# Substitutions in a minibinder against an EthD domain-containing protein

The target, an EthD domain-containing protein from Sphingobium: MALNGAKPGEEAEFERWYDEVHIPEILSVPGFVSARRFRIVNTNVQGGGGWSNMSLYEIETDDLPGALGALQGALGPLTPAMDASASANLIGSEIRIFTA

The starting minibinder, 88 residues long: HRARLKKALMALYEAMKKGDEAIAEVLKKNGELLRDFYVEEFAPEENEEAREELYREWKRHLEEVGEEPSEEKFERFVNFLAALFTPI

Modelled complex:
Amino acid sequence: MALNGAKPGEEAEFERWYDEVHIPEILSVPGFVSARRFRIVNTNVQGGGGWSNMSLYEIETDDLPGALGALQGALGPLTPAMDASASANLIGSEIRIFTA
Amino acid sequence: HRARLKKALMALYEAMKKGDEAIAEVLKKNGELLRDFYVEEFAPEENEEAREELYREWKRHLEEVGEEPSEEKFERFVNFLAALFTPI
């Protein structure tokens, strides 16, 4: 999961770049099977992260270090529209799935 | 300080071979220290000295534990560090 913010006045360009450049690069990596993009409606994180966007990636892999390393090698430069100080990653290993 | 950093880096390398729970344990204990190293010392693109120092420390560790070093193993380690601490 990635949490991101854009520089002031650059939200539209950040979202365009993310959808048109970044997501295709990520989904080209073996093991990255889906991506979902969200505009953040609310957060209760103390101090506020400055995040406006959230991305959720599904990774199917036996080798998480290998998959993440391959992602790093496949990504081009990050857009100048990204606010690097307002960025965070959360990486989790699935424990259980529940369906309604 | 520097000794704790070296131990944390080698513990992370060893955790990569064990699995996600081992990785999470190392990062829970040492995550801030490892992040600060990566962002402040290692990531600046022209800091070849930090890369060379890590390689020497890593290779020495592998020799002490009887593991054969290779460029592929070191590149996997470096790429994983980057993936942990680079925005996505």

The site includes a target helix running through L64, P65, L68, G69 and Q72, together with nearby loops and strands. In the starting design, the binder's helix 4 lies against this helix, M16, D20 and I23 approach from its first two helices, and its tail, T86 to I88, reaches the strands. All structures and binding outcomes here are computed predictions, not measurements.

Each trial alters the parent sequence, the best design up to that point. Substituted positions always belong to the binder.

## 1. D20G/N79S

What does D20G/N79S do?

It is predicted to impair binding. D20, in helix 2, touches target L64 and hydrogen-bonds to S93, whereas glycine keeps no steady contact. Binder I23 also loses target P65. Position 79 still meets target G69, so D20G seems the likelier cause, though it is not isolated.

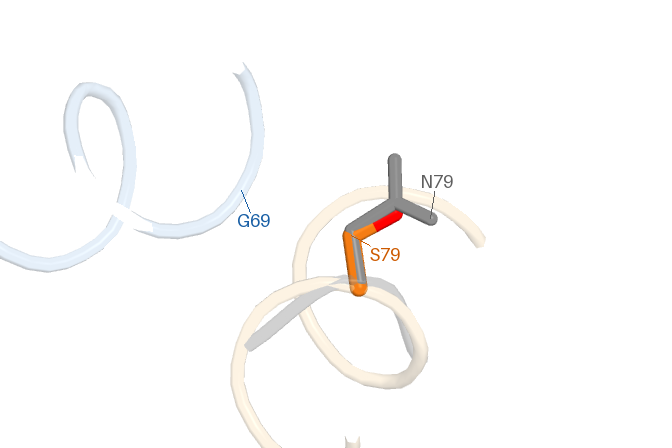
N79S beside target G69, with the old side chain gray, the new one orange and the target blue. Here and below, any dashes link polar atoms that lie close in one sampled model; only those that persist from model to model count as bonds in the text.

## 2. A83S

How does A83S fare in helix 4?

It is predicted to improve binding and enters the parent sequence. Serine rests against target L68 and Q72 as alanine does, so these contacts do not explain the gain. Elsewhere, binder A82 loses target Q72, while binder I88 gains target L71 and a backbone hydrogen bond to N89, suggesting a better-seated tail.

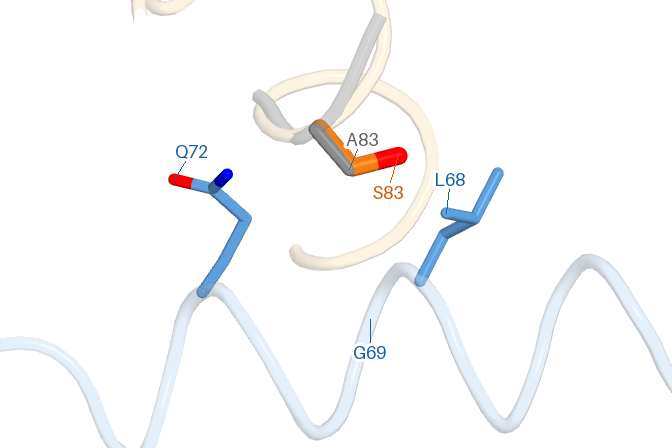
A83S with target L68, G69 and Q72.

## 3. F80W/S83A

What follows from F80W/S83A?

The pair is predicted to be strongly deleterious. In the parent sequence, F80 lies against target P65 and L68, and S83 against L68 and Q72, but the variant cannot be placed reliably. Since alanine merely restores the starting residue, the bulkier tryptophan is the main suspect.

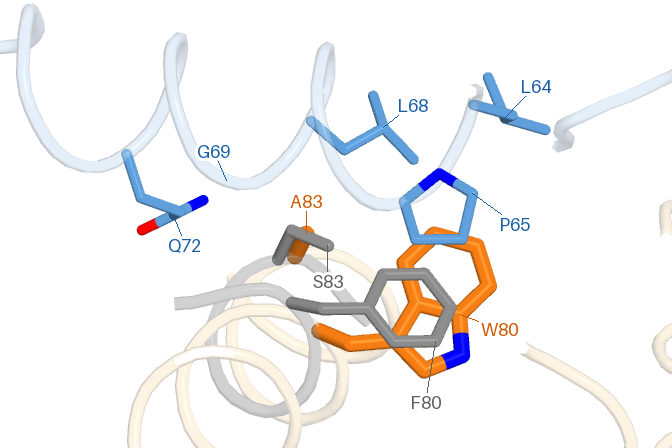
F80W/S83A with target L64, P65, L68, G69 and Q72.

## 4. M16I

Does M16I matter in helix 1?

Binding is predicted to be impaired. Both residues touch target P65, so the contacts leave the reason open. Flexible methionine may fit the proline ring better than isoleucine, which branches close to the backbone.

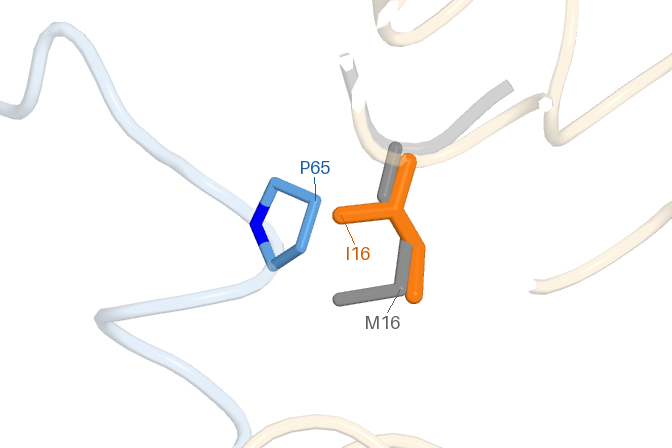
M16I beside target P65.

## 5. D20N/P87K

What happens with D20N/P87K?

These substitutions are predicted to impair binding severely. D20 normally meets target L64 and S93, and P87 meets target S87, but no dependable binding arrangement emerges for the variant. It loses a negative charge and trades a rigid proline for a flexible, positive lysine, and either change could be responsible.

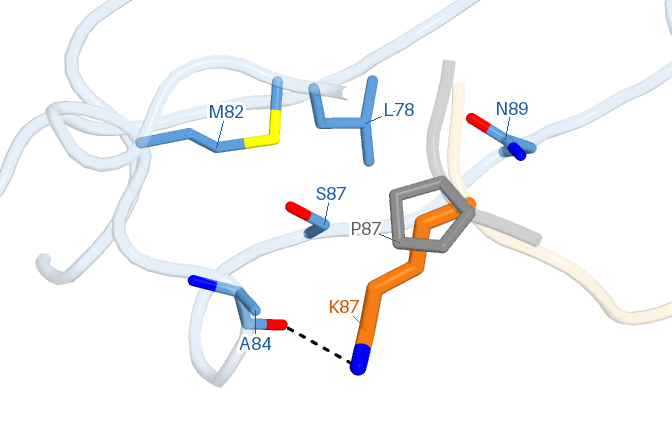
P87K with target L78, M82, A84, S87 and N89.

## 6. F80V

How does the design respond to F80V?

The predicted effect is strongly deleterious. Phenylalanine covers target P65 and L68, while with valine the binder's placement becomes uncertain. A short, branched side chain probably cannot span this hydrophobic patch as the aromatic ring does.

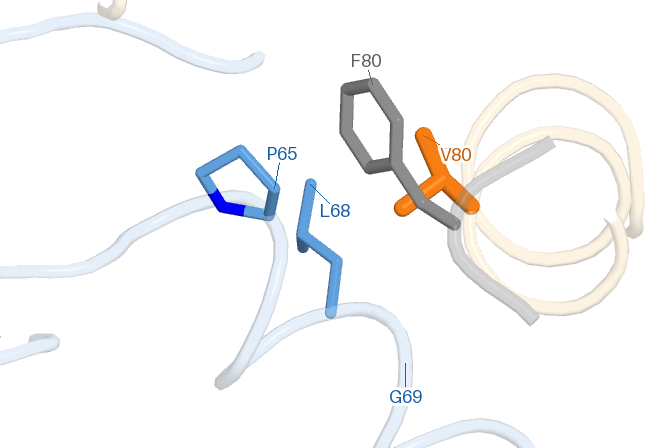
F80V with target P65, L68 and G69.

## 7. D20E/P87Y

What is the effect of D20E/P87Y?

It is predicted to be deleterious. Glutamate keeps target L64 and the hydrogen bond to S93, but loses the packing against that serine. Tyrosine retains target S87 and adds A84, while neighboring binder I88 loses target A2. The large ring may disturb the tail, although this trial cannot separate the substitutions.

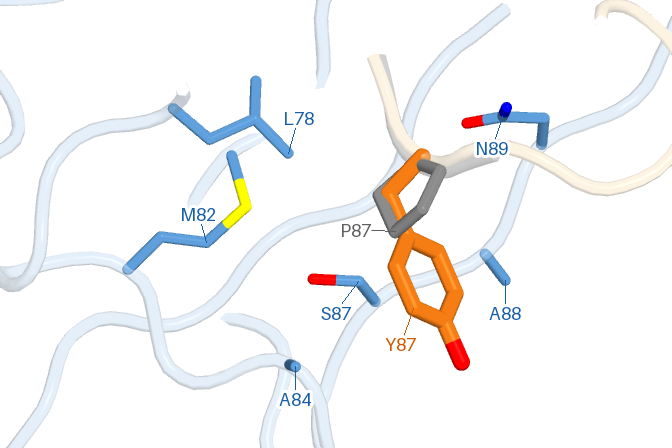
P87Y with target L78, M82, A84, S87, A88 and N89.

## 8. F77L

What comes of F77L in helix 4?

It is predicted to be beneficial and joins A83S in the parent sequence. Neither residue at 77 contacts the target consistently. However, target Q72 now meets binder N79 and A82 instead of S83 and T86, and binder I88 loses target L71. The benefit is presumably indirect, perhaps through a shift in how helix 4 sits.

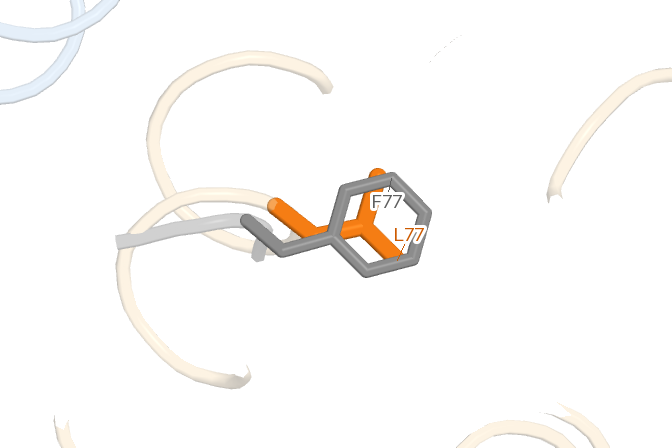
F77L, with no target residue near enough to draw.

## 9. D20N/S83A

How does D20N/S83A compare with the new parent sequence?

The combination is predicted to impair binding. Asparagine preserves the contacts with target L64 and S93, including the hydrogen bond. Alanine keeps target L68 and picks up Q72, which binder N79 loses. Such similar contacts offer no clear explanation.

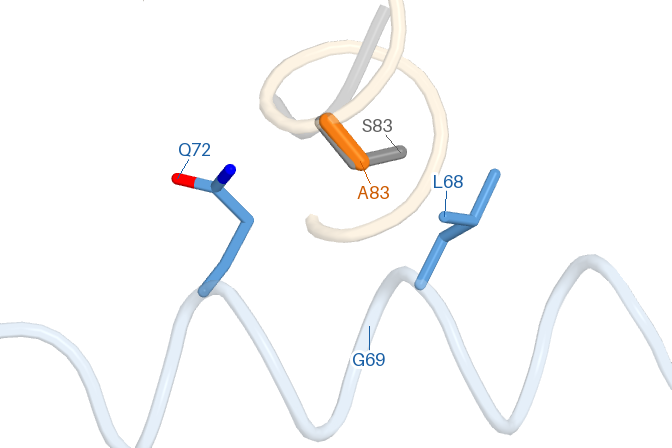
S83A with target L68, G69 and Q72.

## 10. D20E

What does D20E do alone?

It is predicted to be neutral, and the parent sequence keeps aspartate. The longer glutamate gives up packing against target S93 but retains the hydrogen bond to it, the L64 contact and the negative charge. This points toward P87Y as the problem in trial 7, although the parent sequence differs.

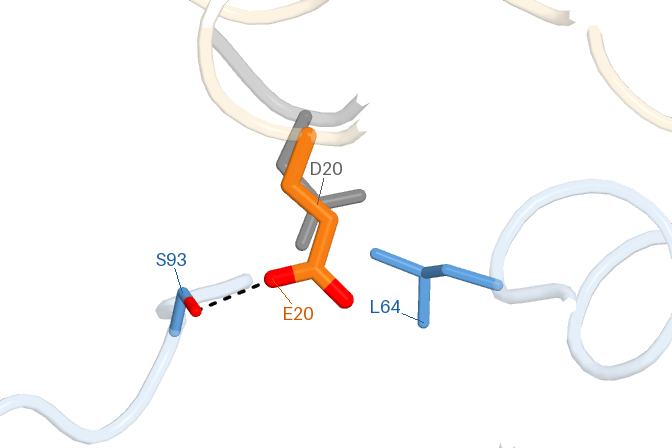
D20E with target L64 and S93.

## 11. P87S

How does P87S fare in the tail?

Impaired binding is predicted. In this parent sequence, proline nestles against target L78, M82 and S87, whereas serine only grazes that area. Binder I88 also loses target A2, and binder N79 loses target Q72. Proline probably supplies both a compact nonpolar surface and a backbone restraint that positions the tail.

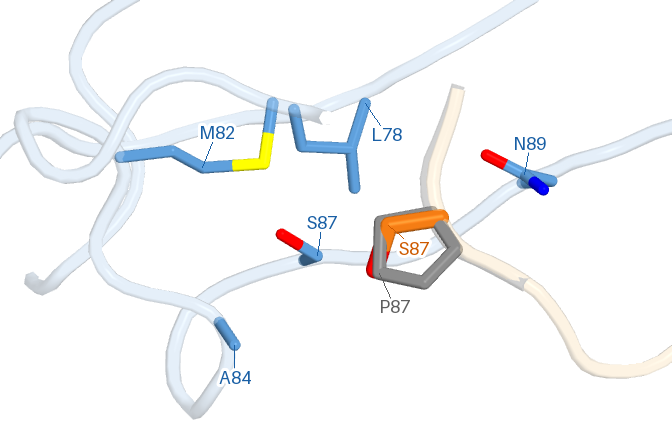
P87S with target L78, M82, A84, S87 and N89.

## 12. D20L/F80L

What if D20L/F80L puts leucine at both positions?

The result is predicted to be highly deleterious. No credible complex forms in the prediction, so the contacts of D20 with target L64 and S93, and of F80 with target P65 and L68, have no counterparts to compare. A hydrogen-bonding group and an aromatic ring disappear together, leaving the cause unresolved.

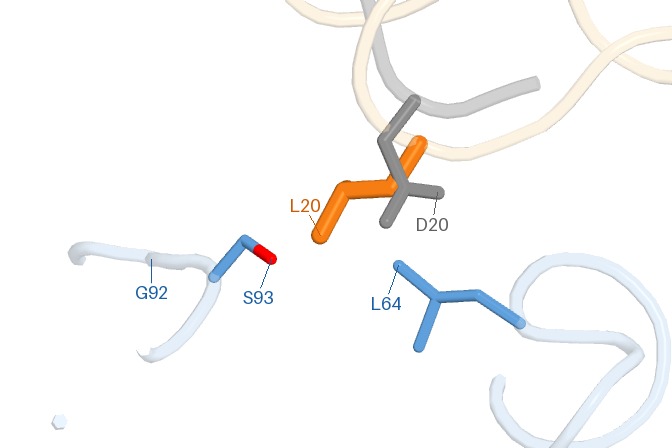
D20L with target L64, G92 and S93.

## 13. A82V/L84F

What do the larger side chains of A82V/L84F bring?

They are predicted to impair binding greatly. Valine keeps alanine's contact with target Q72, and phenylalanine presses on target I91, which leucine only brushes. Binder I88 gains a backbone hydrogen bond to target N89, while binder N79 loses target Q72. The contacts do not account for so large a drop, though crowding around helix 4 is possible.

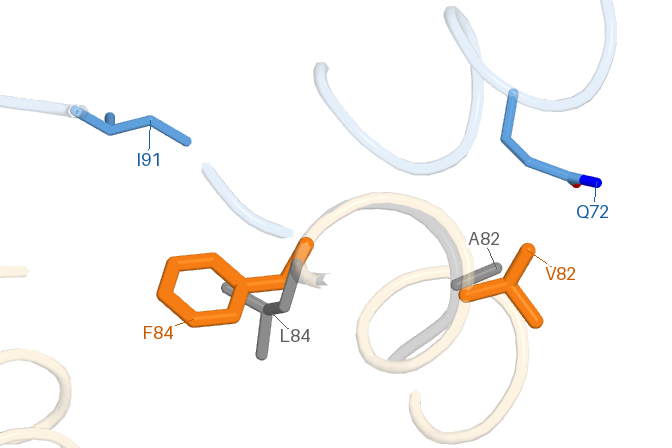
A82V/L84F with target Q72 and I91.

## 14. R76A

Does R76A make a difference?

It is predicted to be strongly deleterious. R76, in helix 4, forms a salt bridge with target D63, whereas alanine makes no lasting contact. Binder N79 also loses target Q72. The charge pair likely anchors this part of the helix.

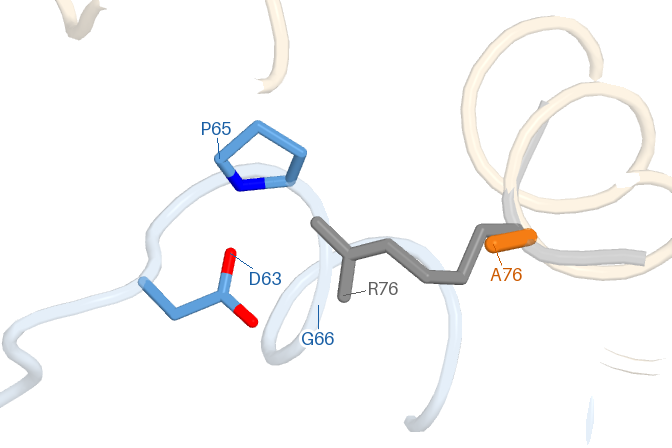
R76A with target D63, P65 and G66.

## 15. R76H/A82G

What about R76H/A82G?

Binding is predicted to be severely impaired. Histidine, shorter than arginine and mostly uncharged, touches target P65 but forms no salt bridge with D63. Glycine retains only a trace of alanine's contact with target Q72, which binder N79 loses. The missing bridge fits trial 14, though glycine may also loosen the helix.

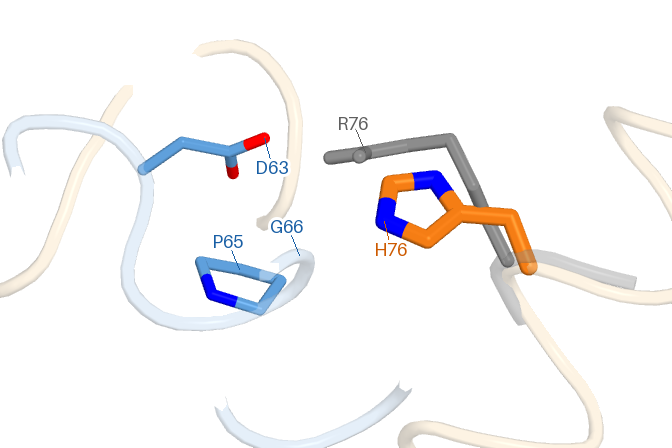
R76H with target D63, P65 and G66.

## 16. S83A

What does S83A do by itself?

The reversal is predicted to be neutral, so serine stays. Both residues touch target L68, and alanine adds a backbone hydrogen bond to N89. Serine's earlier advantage thus seems to depend on context, fading once F77L is present. The result also implicates D20N in trial 9, perhaps through its loss of charge.

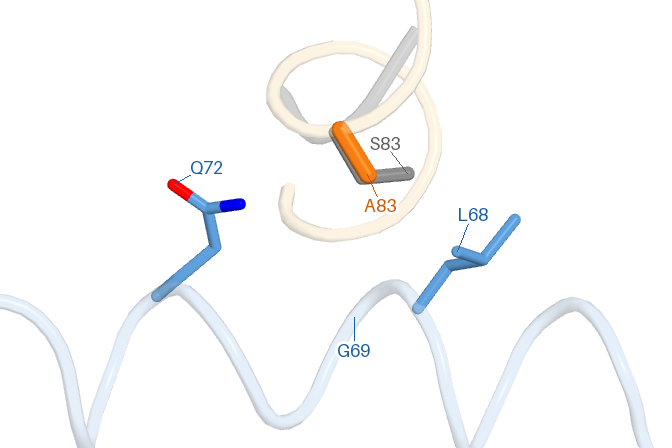
S83A beside target L68, G69 and Q72.

## 17. F80L

How does F80L fare alone?

It is predicted to impair binding drastically. Without the phenyl ring against target P65 and L68, the binder finds no well-defined position. F80L alone could therefore explain trial 12, and hydrophobicity appears insufficient here without a matching size and shape.

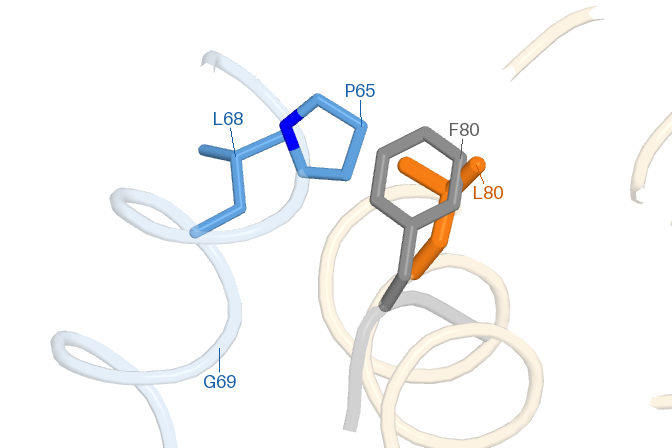
F80L with target P65, L68 and G69.

## 18. K28R/I88L

What results from K28R/I88L?

The pair is predicted to improve binding, and both substitutions are kept. Position 28, in helix 2, makes no steady target contact with either residue. I88 touches target A2, Y57 and N89, with a backbone hydrogen bond to N4. L88 instead touches target A2, I26 and Y57, with backbone hydrogen bonds to Y18, H22 and N89. Leucine's different branching may reseat the chain's end, but a contribution from K28R cannot be excluded.

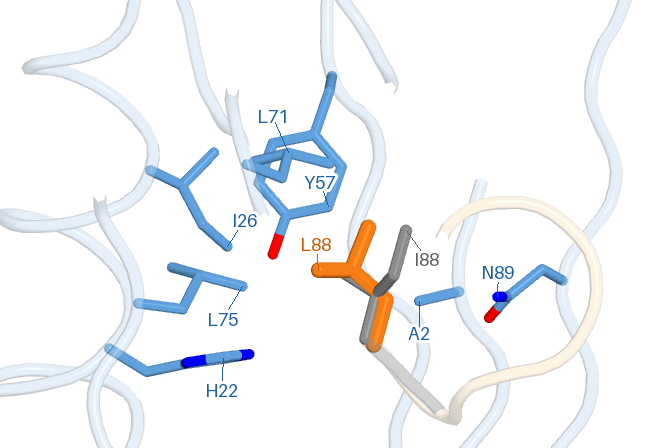
I88L with target A2, H22, I26, Y57, L71, L75 and N89.

## The resulting design

The best design carries K28R/F77L/A83S/I88L: HRARLKKALMALYEAMKKGDEAIAEVLRKNGELLRDFYVEEFAPEENEEAREELYREWKRHLEEVGEEPSEEKFERLVNFLASLFTPL

It is predicted to bind far better than the starting design, and its interface is modelled with confidence.

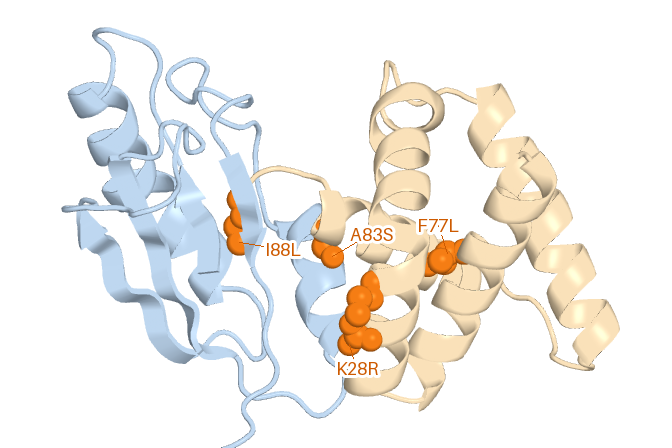
The whole final complex, with the target pale blue, the binder pale orange and the side chains that differ from the start as orange spheres.

## What does this target want from a binder?

The predictions favor anchors on binder helix 4: arginine at 76 to pair with target D63, and phenylalanine at 80 to cover target P65 and L68. Every variant that replaces either is predicted to bind far worse.

At binder position 20, they favor an acidic side chain that touches target L64 and hydrogen-bonds to S93, with aspartate and glutamate about equal. Methionine is preferred to isoleucine at 16, against target P65. In the tail, they favor proline at 87, against target L78 and S87, and leucine at 88, tested only alongside K28R, among target A2, I26 and Y57. Leucine at 77 appears to help indirectly, and with it either serine or alanine suits 83.

The predictions argue against removing the charge at 20, replacing the tail's proline, or enlarging 82 and 84 together. Extra bulk can add contacts on this surface and still lower predicted binding.